The target is the dimethylamine monooxygenase subunit DmmA-like C-terminal domain-containing protein from Pseudomonas.

Target sequence: MANSTASPHAPFKSVPYYPPMAINPDAQCHLVISDGSDLPRTQALVSRLVQTRQVDCLVLGAADSPSLQSLQQVLEQRFARLHVGVQLHVLGSEAFIWAIHAQAITHGLSNDEISLCAPTETVQRLVYCVHCSSVHSHPLADAVKCPACAVALEVRGHFSRRLGAYLGVCLNADAPYSELPA

Starting minibinder: NKTFLEKIEEFAKKQGGGNEIIREAIKLLKKLPKEDVEFLDKIDVDELTSKELAKIRKYLEKKLKEQ

Folding the sequences together gives this model.
Amino acid sequence: MANSTASPHAPFKSVPYYPPMAINPDAQCHLVISDGSDLPRTQALVSRLVQTRQVDCLVLGAADSPSLQSLQQVLEQRFARLHVGVQLHVLGSEAFIWAIHAQAITHGLSNDEISLCAPTETVQRLVYCVHCSSVHSHPLADAVKCPACAVALEVRGHFSRRLGAYLGVCLNADAPYSELPA
Amino acid sequence: NKTFLEKIEEFAKKQGGGNEIIREAIKLLKKLPKEDVEFLDKIDVDELTSKELAKIRKYLEKKLKEQ
């Protein structure tokens, strides 16, 4: 009993590490983006940051729940205006924080300008389709259908930090468009 | 009259030494001859976006490889 809560196996190198949040007091401004799943932690962060020069906060609720396309449309102009010296903070589910990370990278932010807070409960995950290279959010299931190319995918349990997603491989190479198992 | 390097170094000082992307840009600028980077001297660093700096960094990295 003594060690059951203290020692998951240490070397899950494929699992993202989320360091304790460090606030850079010298950042020119802060942008906080949340999916609304942990408003107390979001409010606590904003309260700490408001002692800096400028903090903007965006809470993207259930109506703004992420497809990657929806996030790109909502965030396009906001990210295009980010000046050097910004610090981006992202709070939410695993799929949300990595979708925002992908958008920020597309707009020229570096990894040290992006702070991903340890994610809340995960009910969806990002899956990279090896067939068409698209990334989409999916419910937790071992097999999913790619919304872009319709290939049936087996979702591997390994998270790729390079892709920002779990790998989806062709479930049945002989019948790639077959129905998902029940 | 200030070079882009001088301006971005001053910007970094105001920001506690700058973040990694700014420090990397400074490092690259110091390794390149003046003629390769002087066209950047007209840039207003206070209005520089993250996307613009990423393009500048790609340019600097390309020029450094060509040396």
């Amino acid at each position: 009993m003594a060690n059951s809560t203290a020692s998951p196996h240490a070397p899950f190198k494929s699992v993202p590490y989320y360091p304790p949040m460090a606030i850079n007091p010298d950042a020119q401004c802060h942008l906080v983006i949340s999916d609304g799943s942990d408003l107390p932690r979001t409010q606590a962060l904003v309260s700490r940051l408001v002692q800096t020069r400028q903090v903007d906060c965006l809470v993207l609720g259930a109506a703004d729940s992420p497809s990657l396309q929806s996030l790109q449309q909502v965030l396009e102009q906001r990210f295009a205006r980010l000046h050097v010296g910004v610090q981006l903070h992202v709070l939410g589910s695993e799929a949300f924080i990595w979708a925002i990370h992908a958008q920020a990278i597309t707009h020229g932010l570096s990894n040290d300008e992006i702070s991903l807070c340890a994610p809340t409960e995960t009910v969806q995950r990002l899956v990279y389709c090896v067939h068409c290279s698209s990334v989409h959010s999916h419910p937790l299931a071992d097999a999913v259908k790619c919304p872009a190319c319709a290939v049936a995918l087996e979702v591997r349990g390994h998270f790729s930090r390079r892709l920002g997603a779990y790998l989806g491989v062709c479930l049945n190479a002989d019948a790639p468009y077959s129905e998902l198992p029940a | 009259n200030k070079t882009f390097l001088e301006k971005i170094e001053e910007f970094a000082k105001k920001q506690g030494g700058g973040n990694e992307i700014i420090r990397e840009a400074i490092k690259l600028l110091k390794k390149l001859p003046k003629e390769d980077v002087e066209f950047l001297d007209k840039i207003d660093v206070d209005e520089l976006t993250s996307k613009e700096l990423a393009k500048i960094r790609k340019y600097l990295e390309k020029k450094l490889k060509e040396q």

All structures and binding effects described here are computed by a model, not measured in a laboratory.

What happens with I21T, given that Ile21 in the binder's second helix rests against the target's Ser110 and Glu113? Predicted affinity rises, and this mutant becomes the running best. Thr21 hydrogen-bonds to Ser110, which suggests that a small hydroxyl-bearing side chain suits this polar patch better than a hydrocarbon.

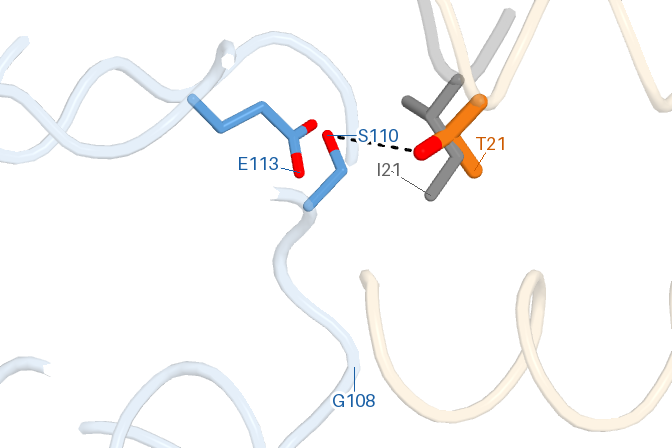
I21T near Gly108, Ser110 and Glu113, with the old side chain gray, the new one orange and target residues blue. Dashes in these pictures mark polar contacts in a single prediction; the discussion ignores those that don't recur across predictions.

How does Q15H + K51H fare, when first-helix Gln15 touches the target's Asp26 and Gln28, and fourth-helix Lys51 has a backbone hydrogen bond with target His107? The pair is predicted to be harmless but no help, and is not kept. His15 hydrogen-bonds to Asp26's backbone, while His51 only grazes the target's Ala80 and His107. The bond gained may offset the bond lost.

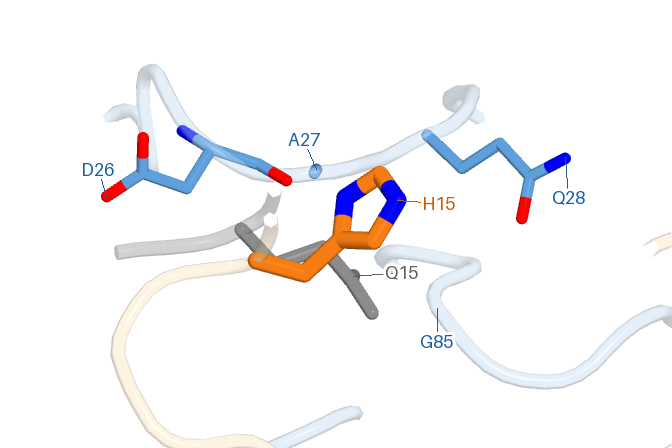
Q15H beside the target's Asp26, Ala27, Gln28 and Gly85.

Asn19, in a binder loop, hydrogen-bonds to the target's Glu113, so what does N19E do? The result is a large predicted loss, and Asn19 stays. The model cannot place this mutant reliably. Repulsion is a likely cause, since the new carboxylate would lie near both Asp112 and Glu113 of the target.

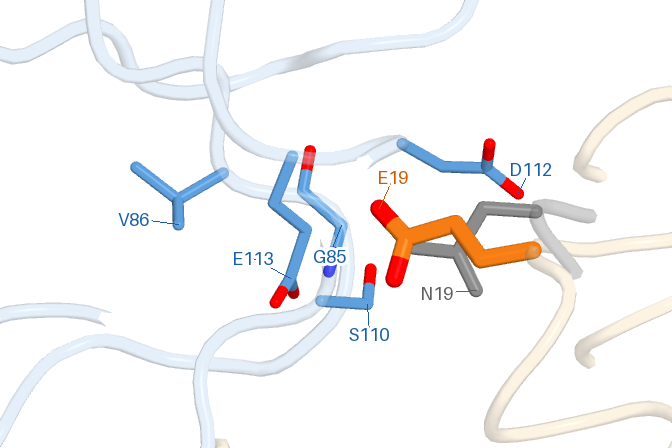
N19E with the target's Ser110, Asp112 and Glu113.

What about N19G + E20M, which replaces that same asparagine along with second-helix Glu20, whose backbone bonds to target Asp112 although their charges are alike? Predicted affinity falls, so neither is adopted. Gly19 and Met20 make only glancing contact. Losing both residues' hydrogen bonds may explain the drop, even though binder Thr21 picks up one to target Glu113.

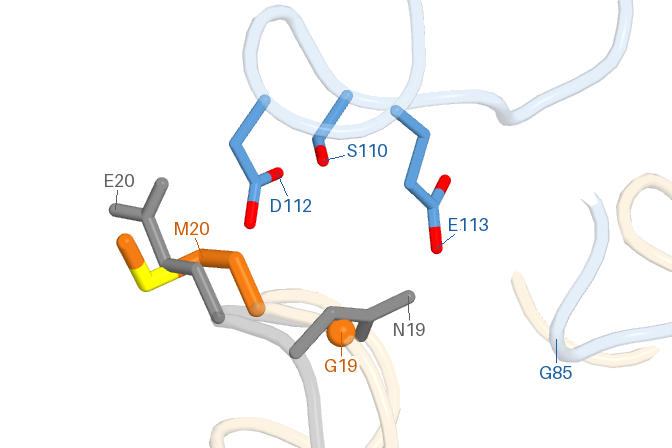
N19G + E20M near the target's Ser110, Asp112 and Glu113.

What follows from E47Y + K51H, where loop residue Glu47 just brushes target His83 and Lys51 has its backbone bond to target His107? This mutant is predicted to be harmful and is set aside. Tyr47 makes no more contact than glutamate did, and His51 again lacks the bond. Perhaps nothing compensates this time, but neither substitution is tested alone.

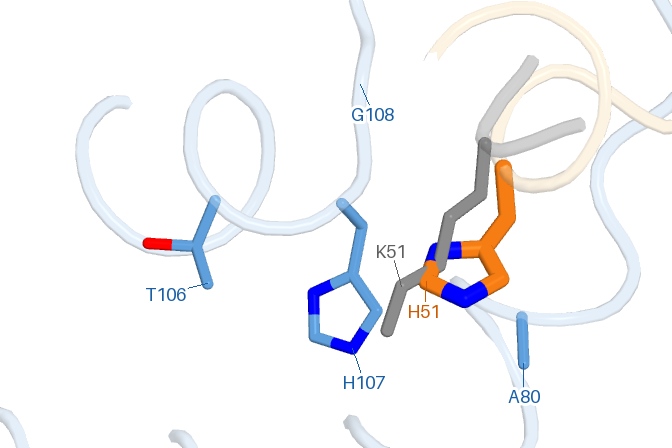
K51H beside the target's Ala80, Thr106, His107 and Gly108.

Loop residue Leu48 lies against the target's Val84 and bonds to it backbone to backbone; how does L48F compare? It brings a predicted loss, and leucine remains. Phe48 keeps both interactions, but the binder's Phe11 loses contact with target Gln28. The bulkier ring may disturb the surrounding fit.

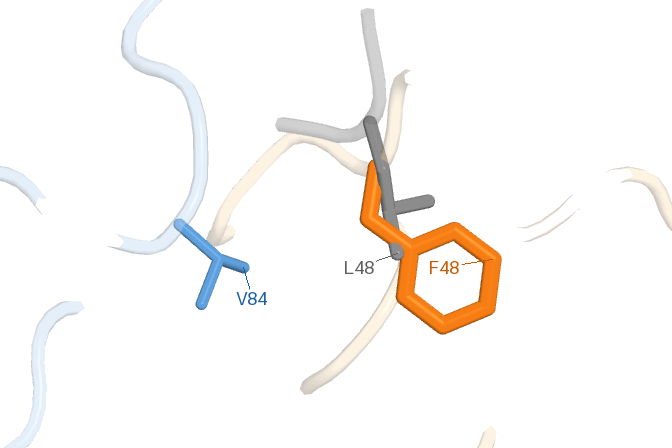
L48F next to the target's Val84.

What does E20K do, reversing the charge of a glutamate that sits close to target Asp112 and bonds to it through the backbone? Predicted affinity stays about level, and the running best stands. Lys20 scarcely reaches Asp112 and forms no salt bridge, so the apparent charge clash may cost little.

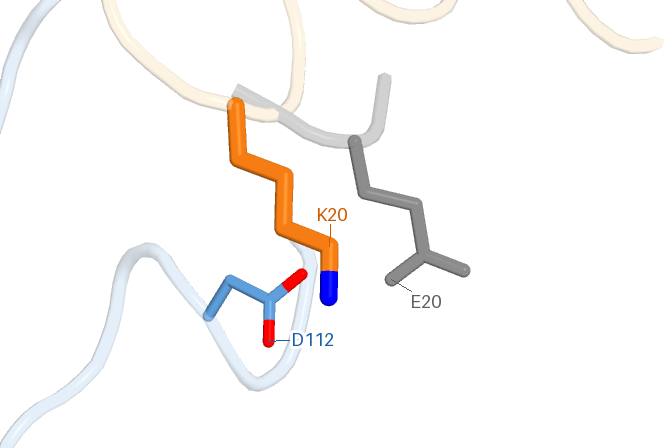
E20K next to the target's Asp112.

And E20P, which puts a ring in place of that Asp112-bonded glutamate? This substitution is predicted to be harmless too, and is not carried forward. Pro20 leans on Asp112 without the hydrogen bond, while binder Arg23 gains a salt bridge to target Asp26. Proline is often tolerated at the start of a helix, which may apply here.

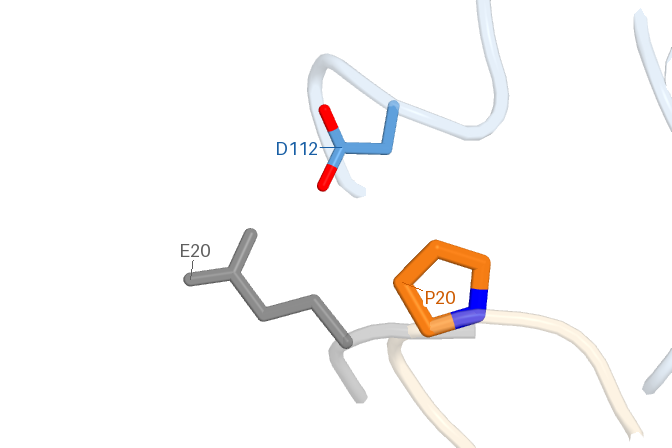
E20P next to the target's Asp112.

Ser50, in the fourth helix, makes a backbone-to-backbone bond with target Leu82, so what comes of S50F? The mutant shows a predicted gain and takes over as the running best. Phe50 keeps the bond and nestles among the target's Leu82, His83, Val84, Val86, Gly108, Leu109 and Glu113. The ring probably fills a largely hydrophobic pocket that serine left empty.

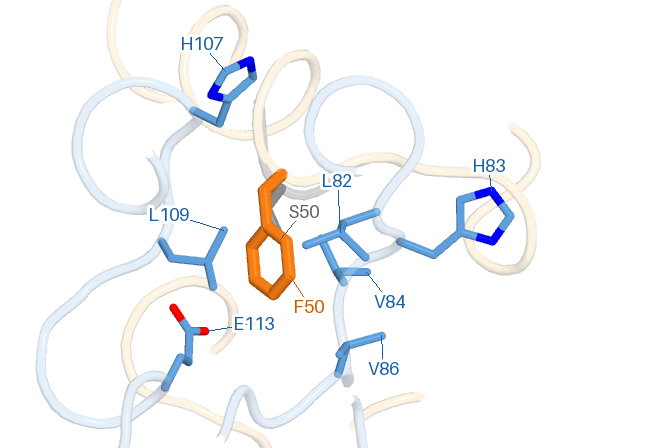
S50F among the target's Leu82, His83, Val84, Val86, Leu109 and Glu113.

What is the effect of F39K + R57E, in the third and fourth helices, when neither original residue steadily touches the target? Predicted affinity falls steeply, and both are discarded. The new residues also stay clear of the target, yet the binder's Glu20, Thr21 and Thr49 lose interactions with it. Direct contacts do not explain this; the binder's own fold may be disturbed.

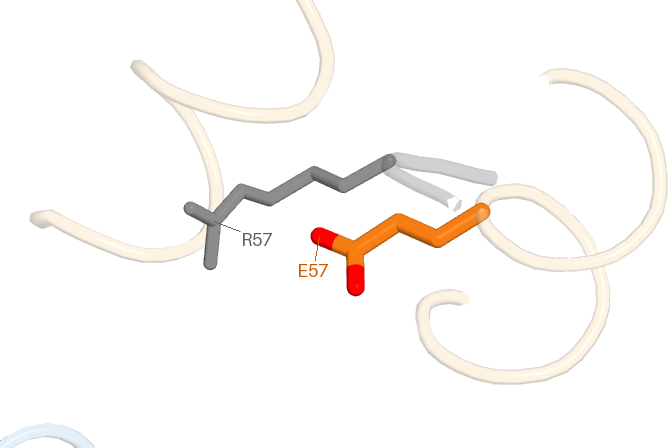
R57E, with no target residue close enough to be drawn.

How does F50H perform in the target pocket that Phe50 fills between Leu82, Val86 and Leu109? It is predicted to be harmful, so phenylalanine stays. His50 retains the backbone bond and adds a hydrogen bond to target Glu113, but no longer touches His83 or Val86. A smaller, more polar ring seems a poorer filling.

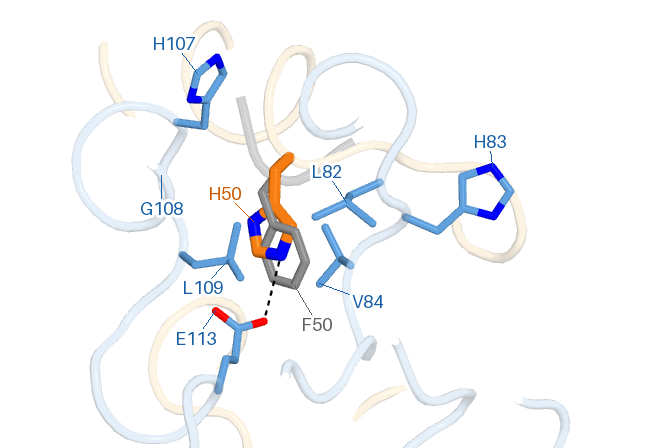
F50H among the target's Leu82, His83, Val84, Leu109 and Glu113.

What of N19T + L53N, with Asn19 now bonded to target Asn24 and resting on Glu113, and fourth-helix Leu53 against target Val84? Together they are predicted to be helpful, giving a new running best. Thr19 touches Asp112 and Glu113 and hydrogen-bonds to the latter, while Asn53 still meets Val84. Threonine's fit to the acidic patch is a plausible reason, though the credit cannot be divided.

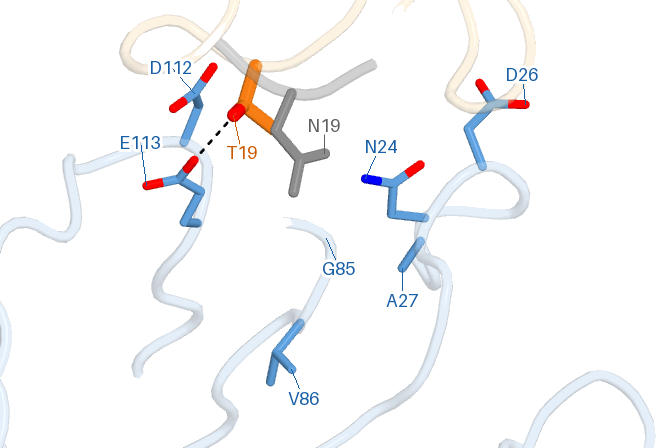
N19T with the target's Asn24, Asp112 and Glu113.

What happens when L48Q replaces the leucine that lies on target Val84 and bonds to its backbone? A large predicted loss follows, and the mutant is dropped. No dependable binding arrangement emerges. Since phenylalanine also does worse, this spot appears to need both leucine's shape and its nonpolar character.

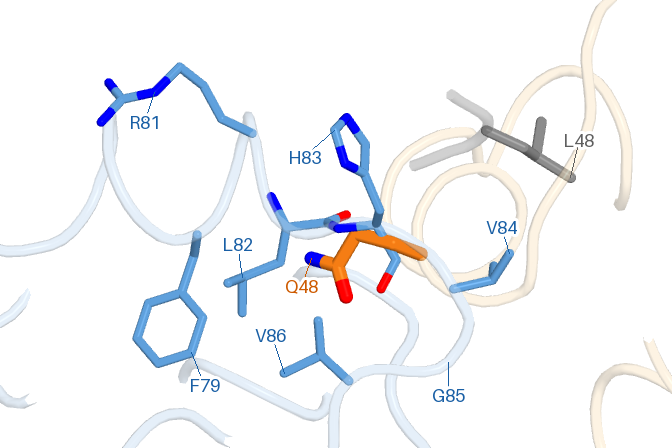
L48Q laid onto the earlier design's pose, near the target's Leu82, His83 and Val84.

Glu20 now touches target Ser110 as well as bonding to Asp112, so where does E20Q lead? Predicted affinity hardly moves, and Glu20 is retained. Gln20 contacts both residues, and its backbone bonds to target Glu113 instead. Like lysine and proline, it suggests that this side chain matters little.

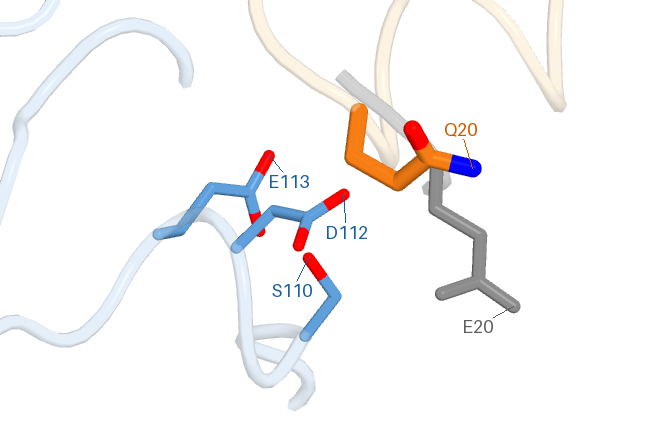
E20Q beside the target's Ser110, Asp112 and Glu113.

How does F50W fare in place of the phenylalanine lodged among the target's Leu82, Val86, Gly108 and Leu109? Predicted affinity falls sharply, leaving the running best unchanged. Trp50 hydrogen-bonds to the backbone of target His83 and Val86, but binder residues 19 to 21 lose contacts with target Ser110 and Asp112. The larger ring may overfill the pocket and shift the binder.

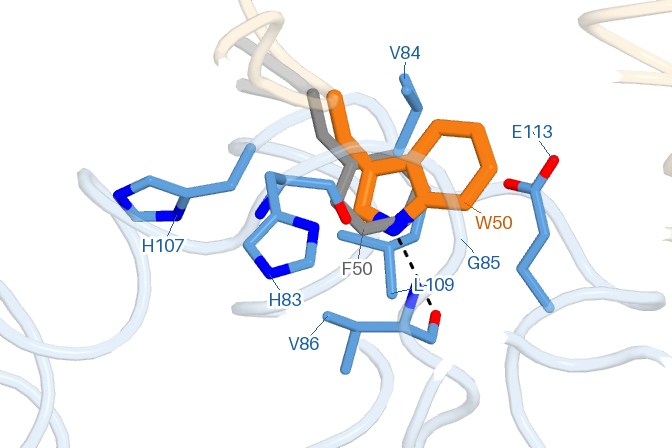
F50W among the target's His83, Val84, Val86, Leu109 and Glu113.

What does F11H + Q15D do in the first helix, where Phe11 covers the target's Gln28, Val84 and Gly85, and Gln15 skims the stretch from Asp26 to Gln28? The pair is predicted to be very harmful and is not kept. Both new residues hydrogen-bond to Gln28, but binder residues 19 to 21 again lose contacts. Reduced hydrophobic cover, an acid placed against Asp26, or both could be responsible.

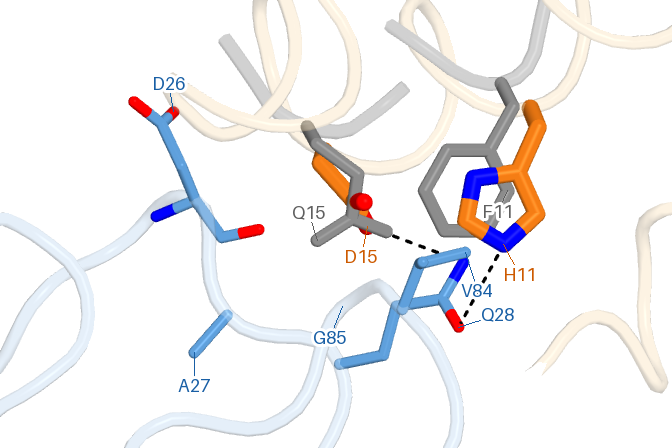
F11H + Q15D near the target's Asp26, Gln28, Val84 and Gly85.

The best design overall carries N19T + I21T + S50F + L53N. Its predicted affinity is far above that of the start, and its interface is modelled with confidence.

Final sequence: NKTFLEKIEEFAKKQGGGTETIREAIKLLKKLPKEDVEFLDKIDVDELTFKENAKIRKYLEKKLKEQ

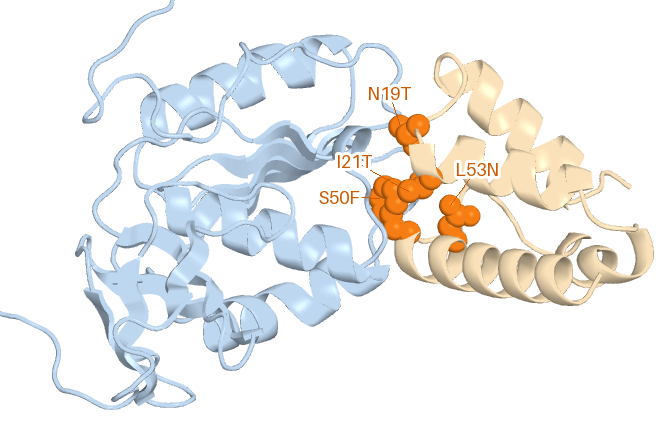
The whole final complex, with the target pale blue, the binder pale orange and side chains that differ from the start as orange spheres.

For this target, the predictions favor a hydrophobic anchor with small polar residues nearby. Binder position 50 does best with phenylalanine, ahead of serine, histidine and tryptophan, in the pocket lined by the target's Leu82, Val86 and Leu109. Target Val84 is covered by the binder's Phe11, Ile22, Leu48 and Asn53, with leucine preferred at 48. Backbone bonds from binder positions 48, 50 and 51 to the target's Val84, Leu82 and His107 help hold the arrangement.

At the target's Ser110, Asp112 and Glu113, the predictions favor small, uncharged hydrogen-bonding side chains: threonine at binder position 21 and, on the evidence of a paired substitution, at 19. Position 20 is tolerant. They argue against glutamate at 19, against a bulkier or polar residue at 48, and against trading nonpolar packing for extra hydrogen bonds. Residues away from the interface also deserve care, since changing Phe39 and Arg57 together brings a large predicted loss.